Researcher: A lone tyrosine sits in a loop of the site, beside a largely helical surface on a nucleotidyltransferase family protein from Rhodobacterales. The binder is an antibody Fv.

Target: MTEGPLILIPAAGASSRMRGADKLTRPVEGVPLLGRQVAQALGTGWPVLVTLPPDRPARTALVLRLMATAGGRLRSETLADANEGLSRSLRAGALAALEADRDLLVMLPDMPGIETADLQRLVAARTPGILICRATAEDGTPGHPVLFAHDLLPEFAHLYGDHGAAAVVRAHREELTEVPLEGRRACEDLDSPEDWEAFLSR

Starting binder: VH: EVQLLESGGGLVQPGGSLRLSCAASGFTFRPGVMMWVRQAPGKGLEWVSSIYGKGGRTFYADTVKGRFTISRDNSKNTLYLQMNSLRAEDTAVYYCARQLGLLEPGTDYWGQGTLVTVSS VL: QSALTQPASVSGSPGQSITISCTGTSSDVEEYNHFSWYQQHPGKAPKLMIYDNSKRLSGVSNRFSGSKSGNTASLTISGLQAEDEADYYCSSPAIRRLGVFGTGTKVTVL

Modelled complex:
Amino acid sequence: MTEGPLILIPAAGASSRMRGADKLTRPVEGVPLLGRQVAQALGTGWPVLVTLPPDRPARTALVLRLMATAGGRLRSETLADANEGLSRSLRAGALAALEADRDLLVMLPDMPGIETADLQRLVAARTPGILICRATAEDGTPGHPVLFAHDLLPEFAHLYGDHGAAAVVRAHREELTEVPLEGRRACEDLDSPEDWEAFLSR
Amino acid sequence: EVQLLESGGGLVQPGGSLRLSCAASGFTFRPGVMMWVRQAPGKGLEWVSSIYGKGGRTFYADTVKGRFTISRDNSKNTLYLQMNSLRAEDTAVYYCARQLGLLEPGTDYWGQGTLVTVSS
Amino acid sequence: QSALTQPASVSGSPGQSITISCTGTSSDVEEYNHFSWYQQHPGKAPKLMIYDNSKRLSGVSNRFSGSKSGNTASLTISGLQAEDEADYYCSSPAIRRLGVFGTGTKVTVL
Repeated sequence: MTEGPLILIPAAGASSRMRGADKLTRPVEGVPLLGRQVAQALGTGWPVLVTLPPDRPARTALVLRLMATAGGRLRSETLADANEGLSRSLRAGALAALEADRDLLVMLPDMPGIETADLQRLVAARTPGILICRATAEDGTPGHPVLFAHDLLPEFAHLYGDHGAAAVVRAHREELTEVPLEGRRACEDLDSPEDWEAFLSR
Repeated sequence: EVQLLESGGGLVQPGGSLRLSCAASGFTFRPGVMMWVRQAPGKGLEWVSSIYGKGGRTFYADTVKGRFTISRDNSKNTLYLQMNSLRAEDTAVYYCARQLGLLEPGTDYWGQGTLVTVSS
Repeated sequence: QSALTQPASVSGSPGQSITISCTGTSSDVEEYNHFSWYQQHPGKAPKLMIYDNSKRLSGVSNRFSGSKSGNTASLTISGLQAEDEADYYCSSPAIRRLGVFGTGTKVTVL
């Protein structure tokens, strides 16, 4: 009866550093970046929630197409107040996970190196007494994804702005374990044309 | 109409125990944050303890940790506070309260309170 | 684990506006960002007036307004009336406690 976490993909943010283009709809090896990451999350068999801004119809259309084939495991939530920052997506994900009685796994949509097996490794690293599993690069640099135990999710009421869940992580360092992932995939996001060039040359 | 009604207060000697109950009516208990808040005579409000969900994660003020236990019985729509090793400074009116929503700060349902007096 | 500090008392004459402040300390663990305000008349339970910094609960007079600037929340009562004489408490969630109450302010209508 072990139910996996709810996977949150916070995709309500802007893509301003890509010269006005929406990086989450830009193809990586023929597949839009957001679609690639949703597919990796769905590969776990766990439920997936994608948060969306109200004014990005291409993102919304992409997610709706993916939902048509996901068998009810993929949901989206459009956040009218998405401009409050990343904390709004985290609170939406925490609420959904609380309602479903699940842990919360936060997976950023602009980190194309994260794969289904990495998500499974975070969940497998959970042992008694551990409330947070955080991915790192091989050199120990903290990154994503991050797994939060169900018991912590009421504390997400405290979150604000673009600070993410850092305050919750700091408060629970004694209940945190780090999960090294291969290379730097836990820390590599696609924010600039240079990042895209580096990733695609591999 | 939505009501929260506390009971179980009274006079008790230092070192004694009491169990407070809070009966909810006018709504069905659902997963959500329920809490106990106390107010010593002439003093301000002090958060005591919270519980989330069907007897899940519990939280305690440092002043009561280890002595008080919060619990709930969803089938009876009842919240409890077991108070052990009572001290004179635990003398207060104890309110049962419910948060607006799971992650929505703000407490919109309050009981009328039950008085606990710890005195020899 | 810092308290929310309020003035002990504030007074005003009928028709005036008064403001009650609520100041917390910030830290990596405790950030006060979602303030609520409660009114408590003698012998009565607290009543929620304002939540999430500035939102009025249904049925609360528009004479009551809330705001937040940095780590300080404010409750303003305009058009002060005799029935506004009460104790007022701010509150905000905190990590690991899910609630912190301010020290309380007694409002006196002269």

Modeller: All structures and outcomes here come from computation, not measurement. Numbering is sequential along each chain. H: and L: mark the binder's heavy and light chains, and unprefixed residues are the target's, like that tyrosine, Y160. The reference is the best design so far.

Researcher: L:P93, in CDR-L3, only grazes H158. How does L:P93->G fare against the starting design?

Modeller: It is predicted to fare better and becomes the reference. Glycine still only grazes H158, but L:I95 reaches V168, H:K54 meets H150, and H:R30 forms a salt bridge with D101. Removing proline's rigid ring may let the loop settle more comfortably.

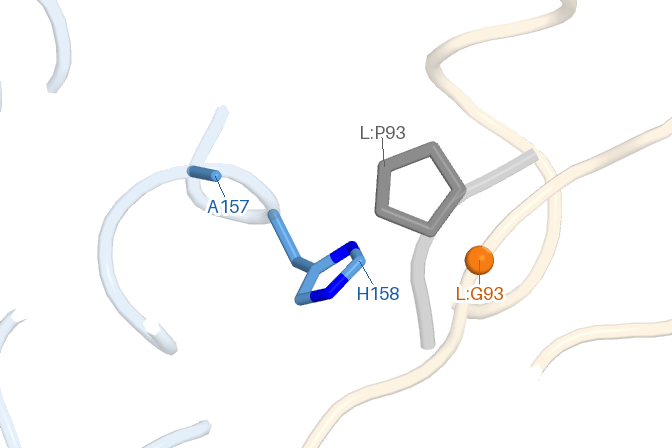
L:P93->G near A157 and H158, with old side chains gray, new ones orange and target residues blue. In every panel, a dashed line is a polar contact in that particular model; some don't hold up in repeat predictions, and the text doesn't count them.

Researcher: H:G55 in CDR-H2 brushes D151, and L:A94 in CDR-L3 brushes H158. Should H:G55->S + L:A94->V bind worse than the reference?

Modeller: Yes, it is expected to bind worse. Serine skims H150 and D151, valine skims H158, and salt bridges from H:R30 to D101 and L:R96 to E174 disappear. Either larger residue could be disturbing its loop.

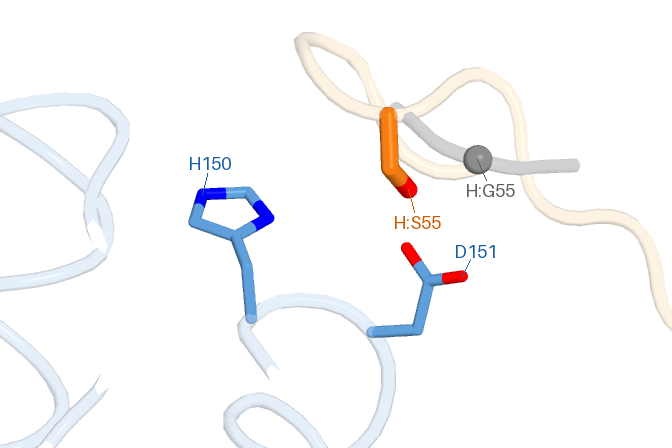
H:G55->S beside H150 and D151.

Researcher: L:R96 in CDR-L3 lies against A171 and H172, hydrogen-bonds to the A171 backbone, and pairs with E174 and E175. What happens to affinity with L:R96->L?

Modeller: Predicted affinity holds about steady, so the reference stays. Leucine keeps only the packing on A171, while H:L102 gains E99. The salt bridges may be worth little because water competes for exposed charges.

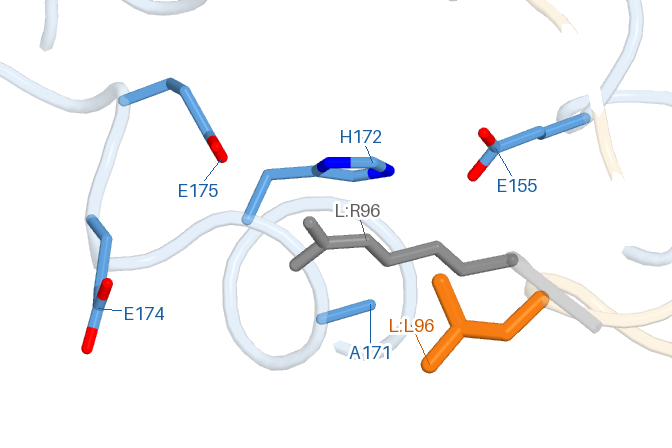
L:R96->L with A171, H172, E174 and E175.

Researcher: H:L102 in CDR-H3 rests on L95 and L98, and L:I95 in CDR-L3 on E155, H158, A167 and V168. How does H:L102->I + L:I95->K fare?

Modeller: Far worse in the prediction, with no reliable placement on the target. Lysine brings charge to a partly nonpolar patch, and isoleucine branches closer to the backbone than leucine. Either could be responsible.

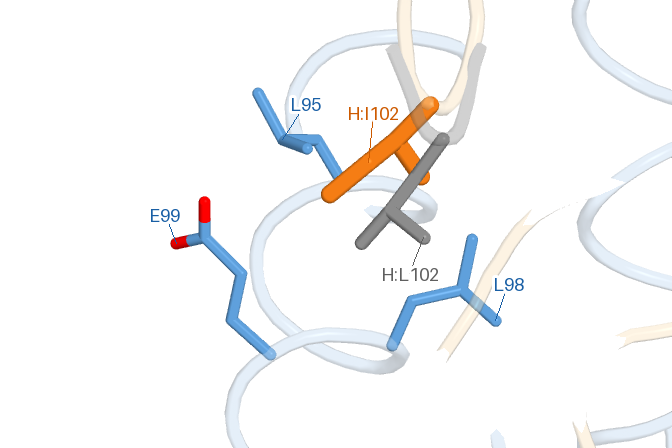
H:L102->I near L95, L98 and E99.

Researcher: H:G53 in CDR-H2 has no lasting target contact. L:H34 in CDR-L1 touches H158 and hydrogen-bonds to the L159 backbone. Should H:G53->L + L:H34->Y bind worse?

Modeller: No, it is predicted to bind far better, and both mutations carry forward. Tyrosine keeps the backbone bond, adds a hydrogen bond to R91, and packs against R91, H158, L159 and Y160. Elsewhere, L:D52 pairs with R88, L:E30 meets A167 and L:R96 bonds to H172, though the H:R30 bridge and some packing go. The longer ring plausibly fills this space better. H:L53 makes no lasting contact, but an indirect contribution remains possible.

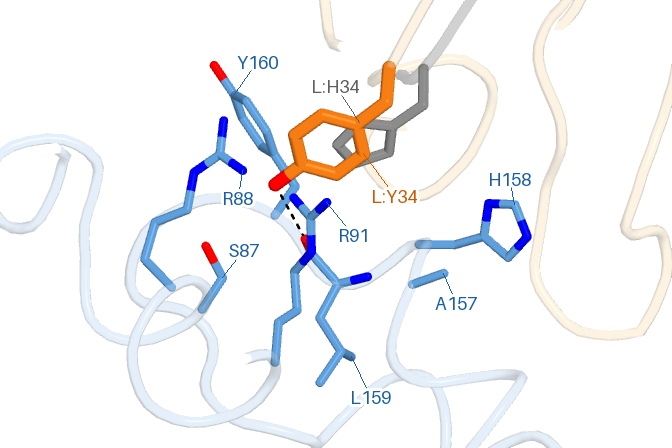
L:H34->Y among R91, H158, L159 and Y160.

Researcher: H:Q99 in CDR-H3 has no consistent target contact. What does H:Q99->R do to affinity?

Modeller: Predicted affinity falls. Arginine finds no steady partner either, and L:E30 loses A167. The contacts do little to explain this result.

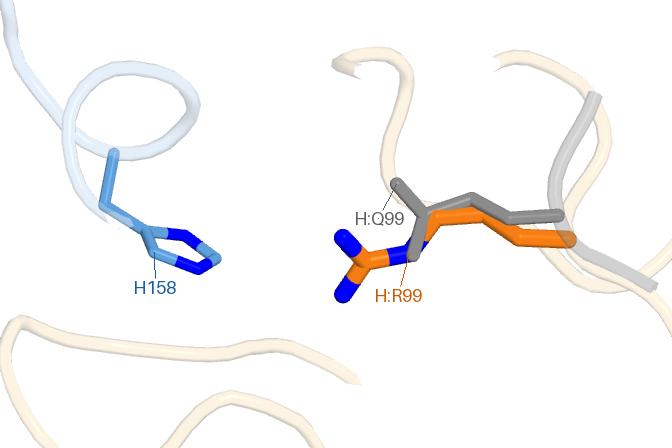
H:Q99->R with H158.

Researcher: H:L103 in CDR-H3 covers R91, A94, L95, L98, P154 and A157, while L:Y34 spans R91 and H158 through Y160. How does H:L103->Y + L:Y34->L fare?

Modeller: It is modelled to fare better and becomes the reference. The binder shifts, leaving H:Y103 on L95 alone and L:L34 against H158 and Y160. H:L102 now occupies much of its neighbour's former patch, and H:P31 gains L98 and E99, while L:E30 loses A167 and L:R96 its bond to H172. The benefit probably comes from this rearrangement, and neither mutation can be credited separately.

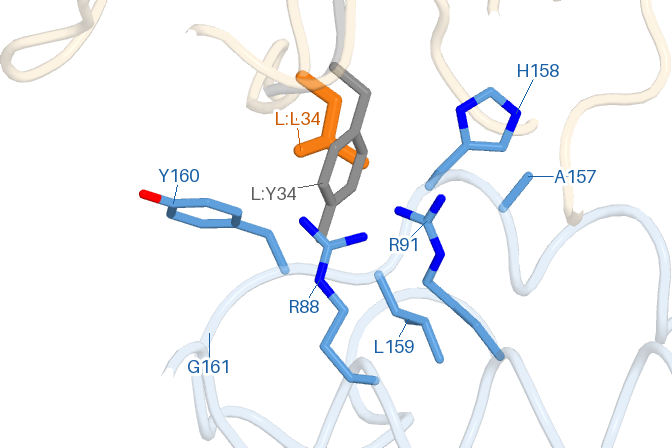
L:Y34->L near R91, H158 and Y160.

Researcher: H:Y52 in CDR-H2 leans on P154, and H:L102 now contacts R91, A94, L95, F156 and A157. Should H:Y52->W + H:L102->Y bind worse?

Modeller: Yes, far worse by prediction. The binder moves, with tryptophan still on P154 but H:Y102 holding only L95. L:R96 gains packing on H172. The patch that accommodates leucine may be too tight for a ring, though the tryptophan could also contribute.

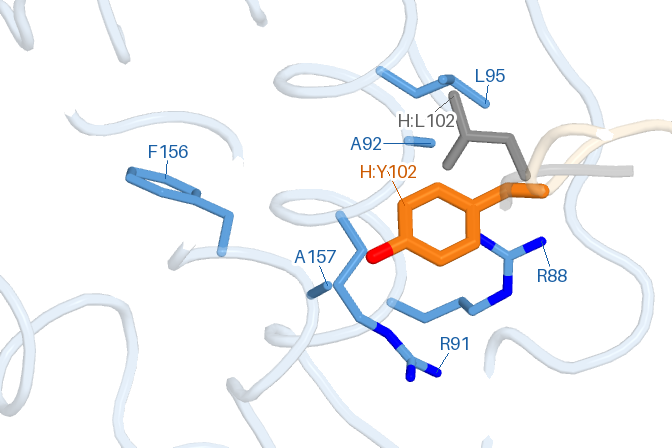
H:L102->Y near R91, L95, F156 and A157, with the old binder overlaid on the new pose.

Researcher: Besides H:L102 in that patch, there is L:I95 against E155, H158, A167, V168 and A171. What happens to affinity with H:L102->P + L:I95->L?

Modeller: Computed affinity falls sharply. Proline reaches only L95 and L98, and L:L95 loses A171. New contacts from H:Y52 to E155 and H:R57 to H172 do not compensate. Both replacements are nonpolar, which suggests that shape matters too.

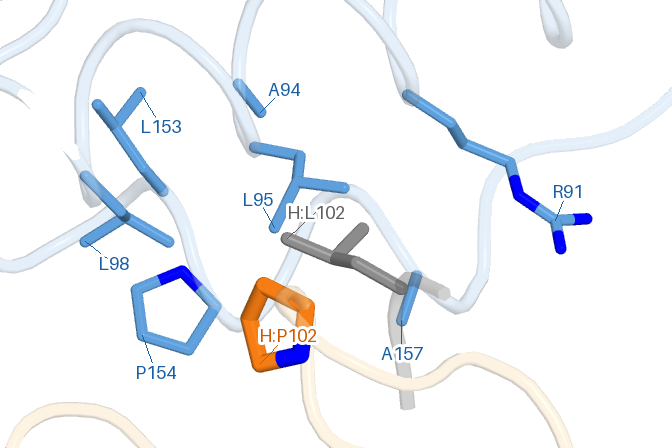
H:L102->P near A94, L95, L98 and A157.

Researcher: L:K55 in CDR-L2 bridges to D81 and E84 but lies near the positive R88, and H:L102 sits between R91 and A157. How does H:L102->Y + L:K55->H fare?

Modeller: It is predicted to fare worse. Tyrosine touches L95, P154 and A157, giving up R91, A94 and F156. Histidine packs and hydrogen-bonds with E84, but both salt bridges go. H:K54 gains L98, while the L:G93 backbone loses a hydrogen bond to H158. Poorer packing and lost charge pairing may both matter.

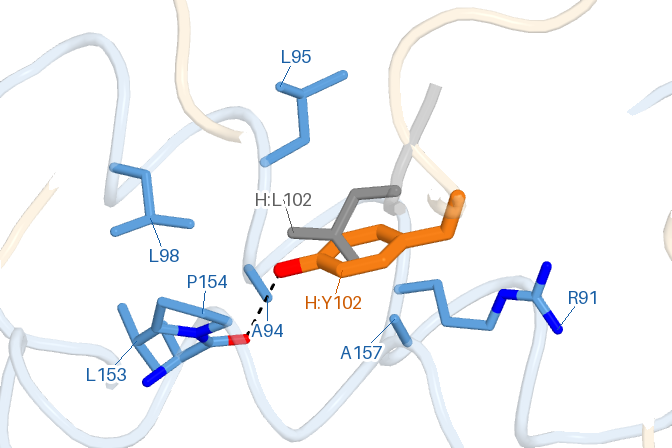
H:L102->Y near L95, P154 and A157.

Researcher: L:I95 stretches from E155 and H158 across A167, V168 and A171. Should L:I95->T alone bind worse?

Modeller: Yes, it is expected to bind far worse. Threonine retains only E155 and A171. It branches like isoleucine but is shorter and polar, so this position appears to need nonpolar reach to H158, A167 and V168.

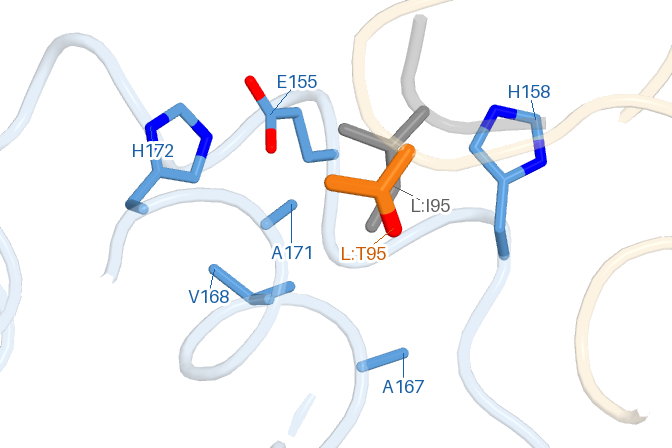
L:I95->T among E155, H158, A167, V168 and A171.

Researcher: L:A94 makes only glancing contact with H158. What does L:A94->T do to affinity?

Modeller: Predicted affinity falls. Threonine is no more engaged, and the neighbouring L:G93 loses its backbone bond to H158. A branched side chain may distort the loop here, which would also fit the earlier valine mutant.

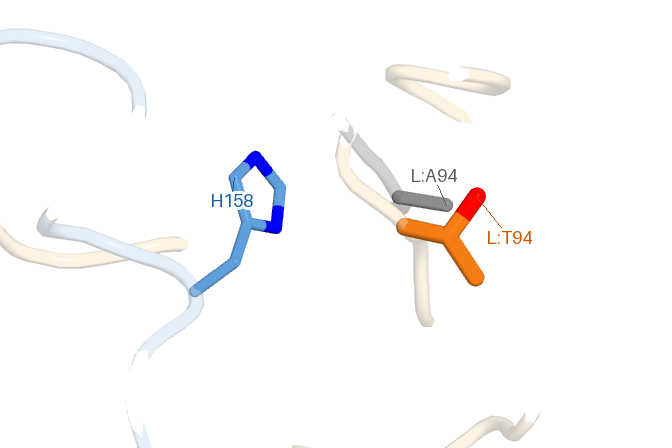
L:A94->T beside H158.

Researcher: L:D52 in CDR-L2 forms salt bridges with R88 and R91, and H:L102 packs against R91 and its nonpolar neighbours. How does H:L102->Y + L:D52->G fare?

Modeller: It is predicted to fare far worse, and no dependable binding arrangement emerges. Glycine removes the charge facing two arginines while tyrosine replaces a well-packed leucine, so two anchors may be weakened together.

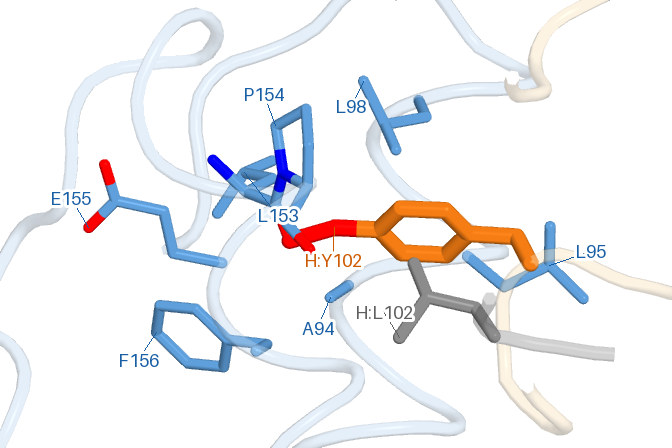
H:L102->Y near A94, L95 and F156.

Researcher: H:R57 in CDR-H2 pairs with E155, as L:D52 does with R88 and R91. Should H:R57->I + L:D52->Y bind worse?

Modeller: Yes, modelled binding is far worse. The binder shifts, with isoleucine against D151 and P154 and tyrosine hydrogen-bonded to E84 and R91. H:P31 leaves L98 and E99, and L:K55 loses D81. Neutral contacts seem a poor substitute for these charge pairs, though the two mutations cannot be separated.

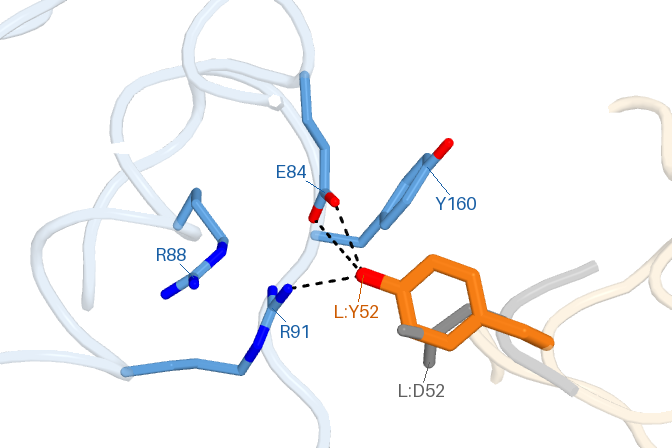
L:D52->Y among E84, R88, R91 and Y160.

Researcher: H:Y103 rests on L95, and L:N33 in CDR-L1 on Y160. What happens to affinity with H:Y103->W + L:N33->H?

Modeller: Predicted affinity falls steeply. Tryptophan adds L98 and histidine adds a hydrogen bond to Y160, while H:P31 loses E99. These contacts do not account for so large a drop.

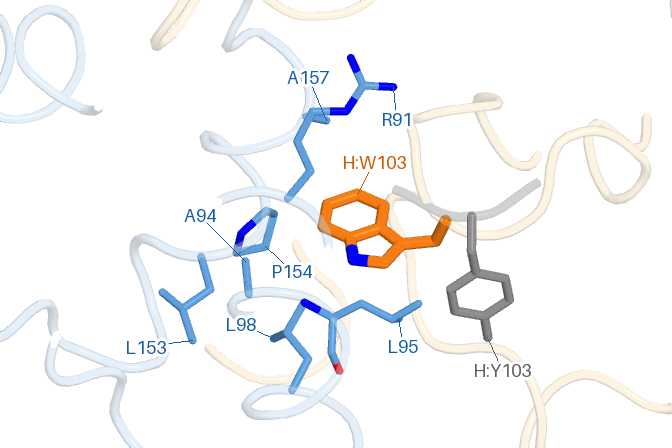
H:Y103->W near L95 and L98.

Researcher: Which design is best overall?

Modeller: The one carrying H:G53->L + H:L103->Y + L:H34->L + L:P93->G. It is predicted to bind far better than the start, with moderate confidence in the interface.

Its sequence is: VH: EVQLLESGGGLVQPGGSLRLSCAASGFTFRPGVMMWVRQAPGKGLEWVSSIYLKGGRTFYADTVKGRFTISRDNSKNTLYLQMNSLRAEDTAVYYCARQLGLYEPGTDYWGQGTLVTVSS VL: QSALTQPASVSGSPGQSITISCTGTSSDVEEYNLFSWYQQHPGKAPKLMIYDNSKRLSGVSNRFSGSKSGNTASLTISGLQAEDEADYYCSSGAIRRLGVFGTGTKVTVL

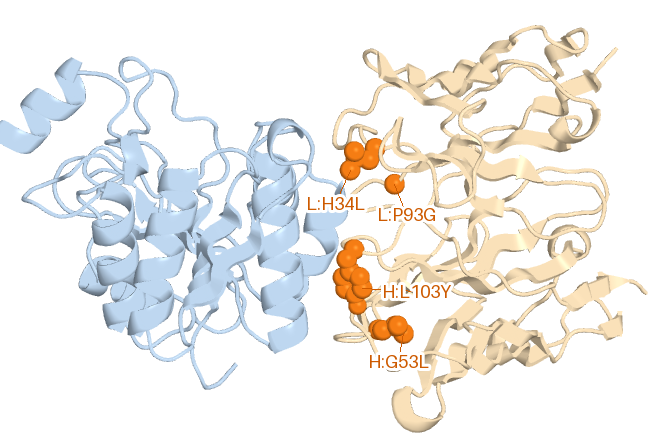
The final complex, with the target pale blue, the binder pale orange and side chains that differ from the start as orange spheres.

Researcher: What does this target want from a binder?

Modeller: The predictions favor two nonpolar anchors: L:I95 across H158, A167, V168 and A171, and H:L102 among R91, A94, L95, F156 and A157. The isoleucine has the clearest support, since H:L102 only ever changes alongside another mutation. H:Y103 and H:P31 cover L95 and L98, H:Y52 meets P154, and L:N33 and L:L34 lie against Y160.

Around these, they favor complementary charges: L:D52 for R88 and R91, L:K55 for D81 and E84, and H:R57 for E155, whereas the charge of L:R96 looks dispensable. Small residues suit L:G93 and L:A94, where the backbone bonds to H158.

They disfavor a short polar replacement for L:I95, branching in place of L:A94 and arginine in place of H:Q99. Mutants that replace H:L102, remove the acid of L:D52, or combine larger rings at H:Y103 and L:N33 are also all predicted to bind worse, even when they gain new contacts.